# A nanobody against a bacterial NIPSNAP protein

The surface that the nanobody covered on this bacterial NIPSNAP protein was mostly helical, with a few loop residues. It was rich in charged side chains, among which lay a tyrosine, a proline and alanines. All structures here were computed, and every statement about binding came from a prediction of the interface, not a measurement.

Target sequence: MGLRTLFLMGLYFFGYAAALGQRPVYQLRIYKLHAGNEQHFHKRFSEQCMPIMRRYGFDIVFTSESGEAGHKDFVYLLRWKDRDTQNAAWKRFLADPEWVEIKRVTAARWGDLVDEVQDRSLDLLPYTPKPSQVP

Starting nanobody: QVQLQESGGGSVQAGGSLRLSCVASGSISTILAMDWYRQAPGKQRELVAGISSSGDTNYGDFVKGRFTISRDNAKNTVYLQMDSLKPEDTAVYYCAAIIKDKKGQEDFYWGHGTQVTVSS

Folding the sequences together gives this model.
Amino acid sequence: MGLRTLFLMGLYFFGYAAALGQRPVYQLRIYKLHAGNEQHFHKRFSEQCMPIMRRYGFDIVFTSESGEAGHKDFVYLLRWKDRDTQNAAWKRFLADPEWVEIKRVTAARWGDLVDEVQDRSLDLLPYTPKPSQVP
Amino acid sequence: QVQLQESGGGSVQAGGSLRLSCVASGSISTILAMDWYRQAPGKQRELVAGISSSGDTNYGDFVKGRFTISRDNAKNTVYLQMDSLKPEDTAVYYCAAIIKDKKGQEDFYWGHGTQVTVSS
């Protein structure tokens, strides 16, 4: 039961823990943009929101827009290493004094930029292709 | 009742160093993240550094390697090592934390602040 047994137990335990739930969490966000305010939303999100989110460890996989004029959705995907990280990062971001003030000022000037938010938790499927690197 | 208490502030000459500490106490199950913010006179409070329960760190853009955050989980304490200090680092520094209480509720908490003054 010497060193060899301890080594095998260590490998078994490590592999077992990894199999039980060290998977990333994906979060899909779907914003219905207020008609007429789309460009104000995009400017705020790209120039102010994203840099502040980055400070709190937000990993934005993609941003996109869909729909037709007057009915645009903004869709973005976040990746998290676990749910505790996700929850803490959101609370820290939403409490950030700079972001709080930005939302207040833009609401006072333009009104609502977003009419509705949908939030979906996603689990990646095992057949998902590996992401390619794009220059 | 959760409390955050900063210490280690003070006055230092430009180019010098300070180490801030923040201790969390009270009805704590888990500390999910601890952060340092600062607020200079006439300016908005801004993130300096943060550290998660797993040890992942993040820094405000202006830090650029001059400050280092670290954590002692056994003592519910976060530290901010500040090197190469500049007069523009003069501010009140606040500890903040995301804390899960014993019922599993997660809330954001602020400390009282500690003054850091850097003279030229």

Residues are numbered sequentially along each chain, not by an antibody scheme. Each step made one substitution in the parent sequence, the best design up to that point.

## Around the target's R92

Step 1 modeled A33→V in CDR1, and it appeared to impair binding. The alanine had rested against the target's R92, whereas the valine variant could not be placed reliably, so no new contacts explained the loss.

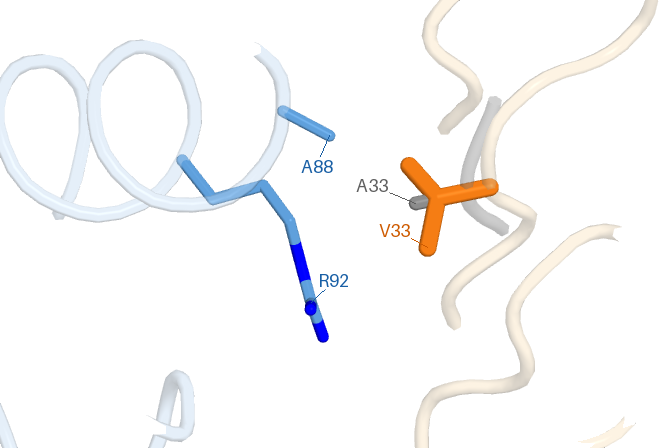
A33→V near target A88 and R92, with the old side chain gray, the new one orange and the target's residues blue. These views use one predicted model apiece and draw its polar contacts as dashes; the text follows the consensus of the predictions, so the two can differ.

Under D35→A, in step 2, the predicted interaction was strongly disfavored. This CDR1 aspartate had lain against the target's R92 and formed a salt bridge with it. Alanine offered no countercharge, a likely reason why the variant found no dependable pose.

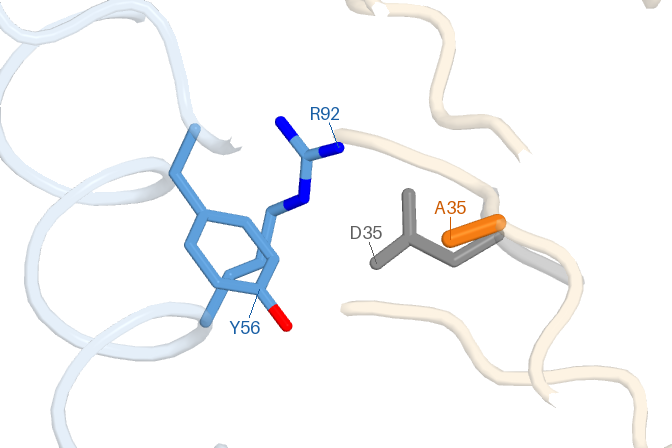
D35→A, laid onto the earlier design's pose, with target Y56 and R92.

The verdict on step 3, G50→A in CDR2, was poorer predicted binding. Glycine had only grazed the target's R92, and with alanine the docking became uncertain. The site may have lacked room for a methyl group, or needed a backbone shape that glycine adopts most easily.

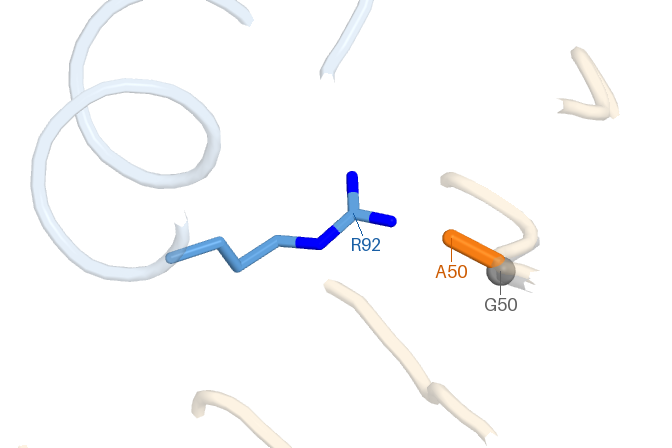
G50→A, laid onto the earlier design's pose, with target R92.

Step 4 modeled D35→L, which appeared to weaken binding severely and gave no trustworthy pose. Leucine roughly kept the shape of aspartate but could not pair with the target's R92. Together with the alanine result, this suggested that the carboxylate mattered more than bulk. The starting design remained the parent sequence.

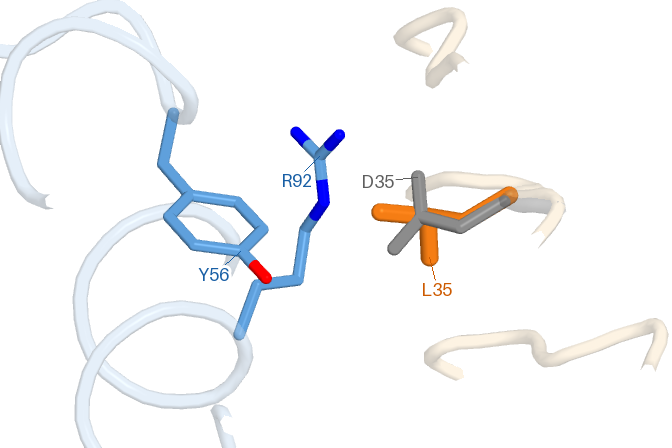
D35→L, laid onto the earlier design's pose, with target Y56 and R92.

## Along the helix from target D84 to R92

With E106→M in CDR3, step 5, the modeled interaction was favored. Glutamate had touched the target's K91 and made a backbone hydrogen bond to it, but had also held a negative charge near the target's D84. Methionine lay along target D84, N87, A88 and K91, probably replacing repulsion with the packing of a flexible, neutral chain.

Elsewhere, binder L32 gained contact with target A88, while binder S54 and D56 lost their polar links to target K81, and binder N58 its hydrogen bond to target R92. M106 entered the parent sequence.

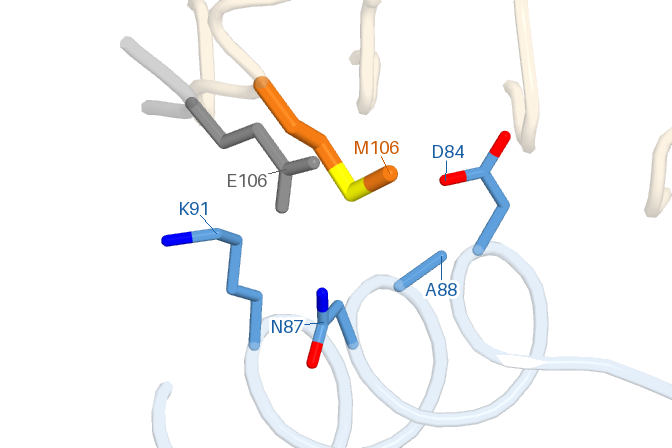
E106→M with target D84, N87, A88 and K91.

The result of step 6, I98→M in CDR3, was much poorer predicted binding. Both side chains met the target's A88, K91 and R92, so the contacts did not explain the drop. The stiffer, branched isoleucine may have fitted the space better.

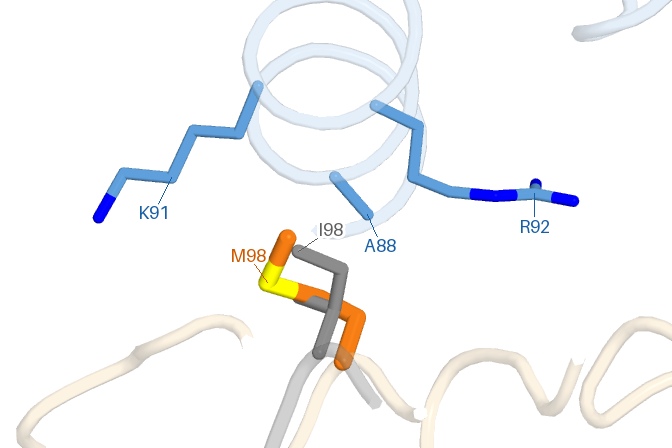
I98→M with target A88, K91 and R92.

Step 7 modeled D56→S in CDR2, and it appeared to leave binding about the same. In this parent sequence the aspartate had no persistent partner on the target, and serine found none either. D56 stayed.

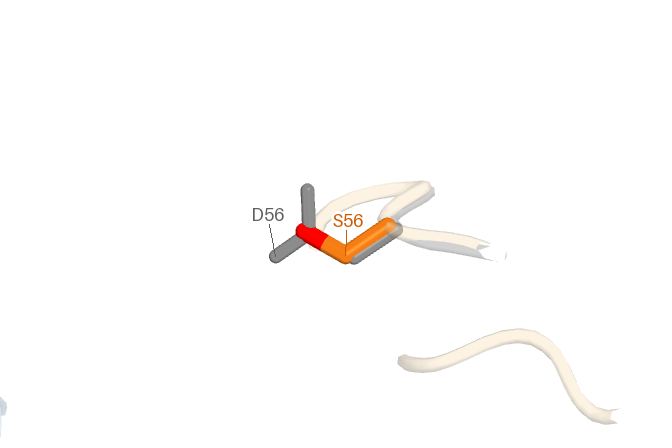
D56→S, with no target residue close enough to be drawn.

Under A33→V, repeated in step 8 with M106 present, the predicted interaction was essentially unaffected. Valine leaned on the target's R92 as alanine had. Binder S54 and N58 regained hydrogen bonds to target K81 and R92, respectively, while binder Y37 left target P97. The substitution was not kept, but comparison with step 1 suggested that its cost depended on the surrounding sequence.

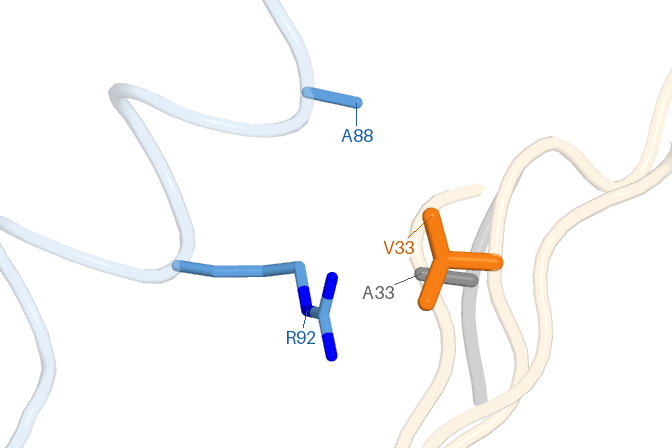
A33→V with target A88 and R92.

## CDR2 and the neighboring CDR1

The verdict on step 9, N58→V in CDR2, was improved predicted binding. Asparagine had hydrogen-bonded to the backbone of the target's R55. Valine instead settled against the target's Y56, whose aromatic ring was a natural partner for a nonpolar side chain.

The nanobody also shifted. Its S53 and S54 formed hydrogen bonds to target D84 and D82, respectively, and its D35 packed against target R92, while its L32 and A33 lost their packing on the helix. The gain may therefore have reflected both the valine contact and the new seating. V58 was carried forward.

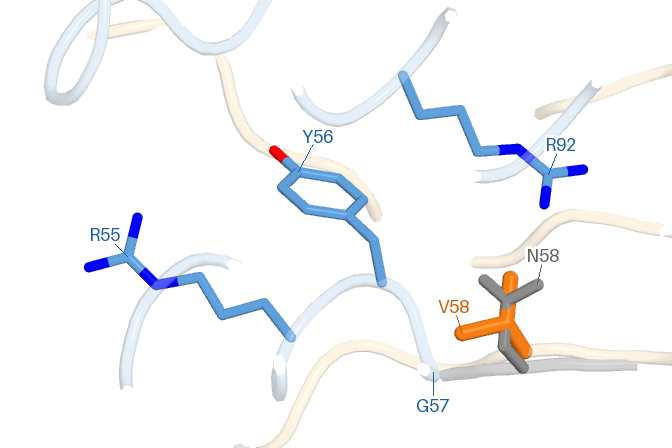
N58→V, with the old binder laid onto the new pose, beside target R55, Y56, G57 and R92.

Step 10 modeled L32→G in CDR1, and it appeared to impair binding greatly. Leucine had only brushed the target's D84 and N87, yet without it no reliable pose emerged. Such light contact did not account for the loss; glycine may have loosened the loop.

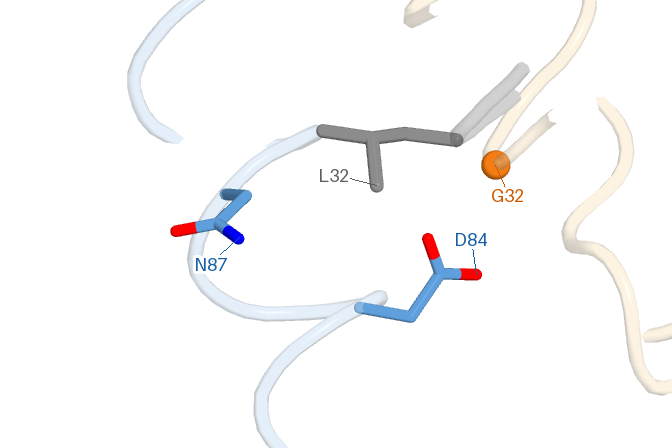
L32→G with target D84 and N87.

With S54→G in CDR2, step 11, the computed interaction hardly changed. The serine's hydrogen bond to the target's D82 gave way to a glancing contact. That bond seemed to contribute little, perhaps because water competed for it. The parent sequence kept S54.

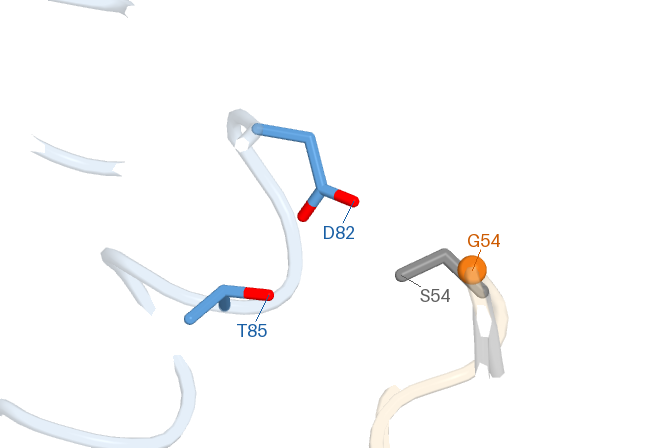
S54→G with target D82 and T85.

The result of step 12, G50→N, was far poorer predicted binding. Where glycine had skimmed the target's R92, asparagine just reached K91, and the nanobody moved. Binder D35 and L47 lost packing against target R92 and Y56, respectively, and binder S53 lost its hydrogen bond to target D84. As with alanine, a side chain here seemed hard to accommodate.

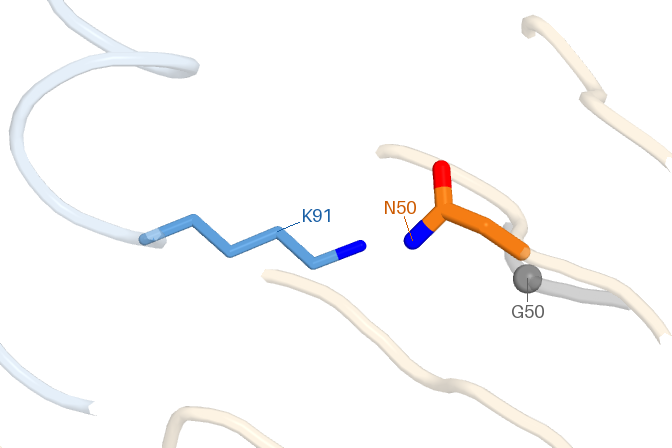
G50→N, with the old binder laid onto the new pose, beside target K91.

## Around the target's D84 and T85

Step 13 modeled L32→R, which appeared to weaken binding sharply. Leucine had lightly touched the target's D84 and N87, and arginine could in principle have paired with the aspartate. The variant could not be docked with confidence, however, leaving no evidence of such a pair.

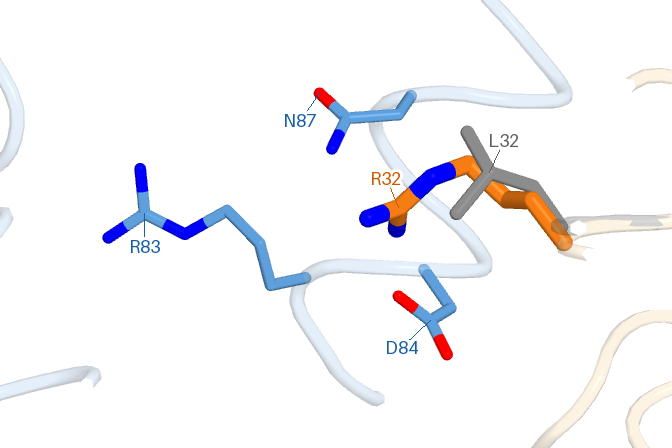
L32→R, laid onto the earlier design's pose, with target R83, D84 and N87.

Under S52→T in CDR2, step 14, the predicted interaction was favored. Serine had scarcely reached the target's T85, whereas threonine rested against target D84, and binder D56 gained a hydrogen bond to target T85. The extra methyl group plausibly filled a small gap without crowding its neighbors. T52 joined the parent sequence.

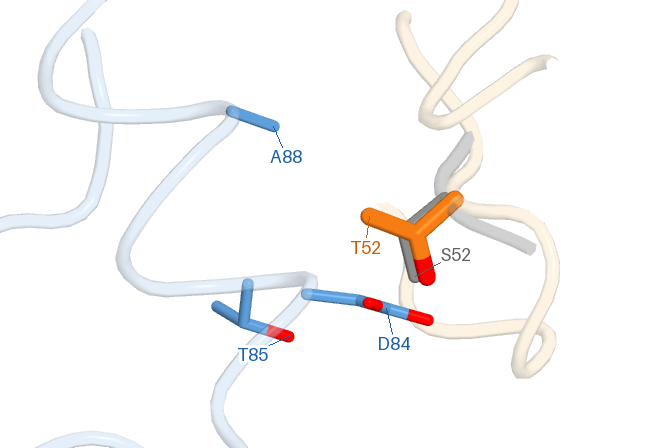
S52→T with target D84, T85 and A88.

The verdict on step 15, T52→F, was much poorer computed binding. The ring traded threonine's contact with the target's D84 for a broader one across T85, A88, A89 and R92. Meanwhile binder S53, S54 and D56 lost their hydrogen bonds to target D84, D82 and T85, respectively. A slightly larger side chain had suited this position, but a bulky one apparently pushed the loop off its polar partners.

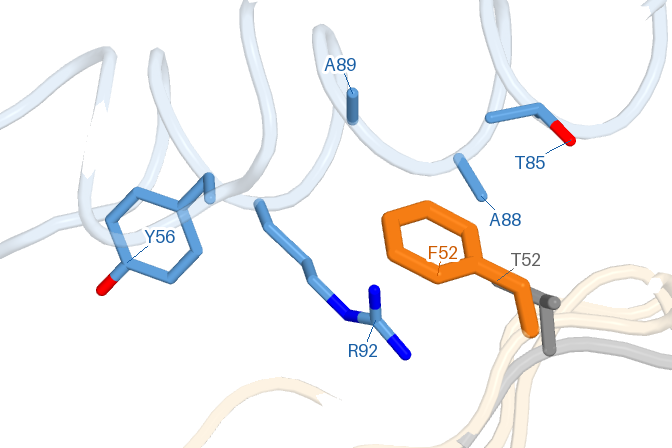
T52→F, with the old binder laid onto the new pose, beside target Y56, T85, A88, A89 and R92.

Step 16 modeled L32→K, and it appeared to impair binding. In this parent sequence leucine lay against the target's D84, N87 and A88, while lysine made no lasting contact, despite the nearby acid. Taken with glycine and arginine, this pointed to a need for nonpolar bulk, whether to cover the helix or to support CDR1.

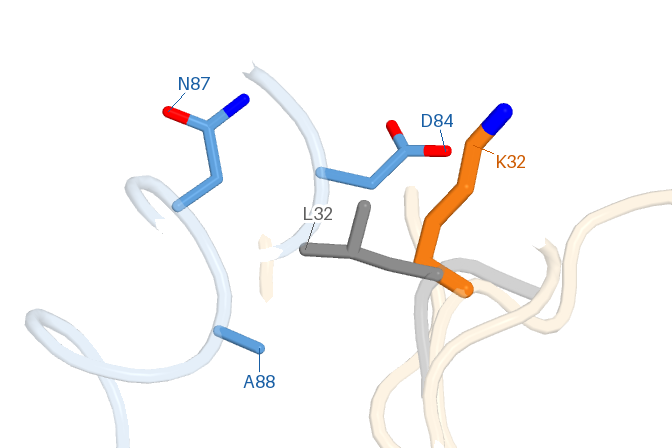
L32→K with target D84, N87 and A88.

With I51→P in CDR2, step 17, the modeled interaction was strongly disfavored. Isoleucine had made only marginal contact with the target's R92. Proline packed against it and gained a backbone hydrogen bond, but the nanobody changed position. Binder A33 met target R92 again, and binder Y37 returned to target Y56 and P97. In exchange, binder L47 left target Y56, and binder T52 and S53 both lost their hold on target D84. Proline's constrained backbone may have distorted the start of CDR2, and the substitution was discarded.

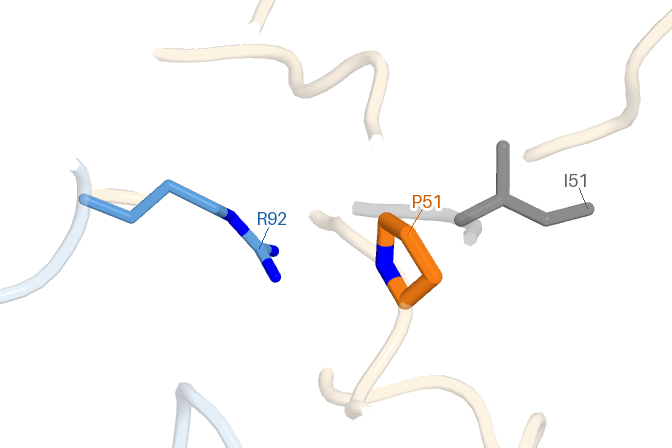
I51→P, with the old binder laid onto the new pose, beside target R92.

## The interface as a whole

The best design came from step 14 and combined S52→T, N58→V and E106→M. It was predicted to bind far better than the starting nanobody, with a confidently modeled interface.

Final nanobody: QVQLQESGGGSVQAGGSLRLSCVASGSISTILAMDWYRQAPGKQRELVAGITSSGDTVYGDFVKGRFTISRDNAKNTVYLQMDSLKPEDTAVYYCAAIIKDKKGQMDFYWGHGTQVTVSS

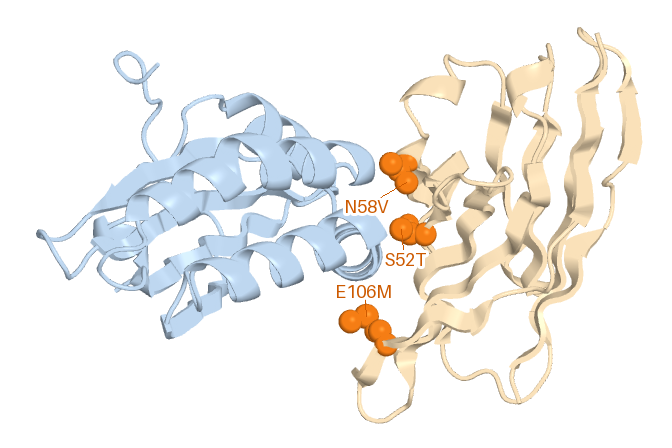
The whole final complex, with the target pale blue, the binder pale orange and the side chains that differ from the start as orange spheres.

The predictions favored a binder with a carboxylate at position 35 to pair with the target's R92, and nonpolar side chains along the same helix: L32, I98, M106 and F108. Binder V58 and L47 covered the target's Y56, and binder Q44 met its P97, although positions 44, 47 and 108 were never varied. In CDR2 they favored glycine at 50 and a compact threonine at 52, with S53, S54 and D56 reaching the target's polar patch of K81, D82, D84 and T85. Positions 54 and 56 tolerated substitution, though 56 was tested only while out of contact.

The predictions disfavored removing the charge at binder position 35, keeping glutamate at 106 near the target's D84, and placing glycine or a basic residue at 32. They also went against alanine or asparagine at 50, proline at 51, a bulky ring at 52 and methionine at 98. Added contact with the target's R92 did not appear to repay the loss of CDR2's hold around target D84.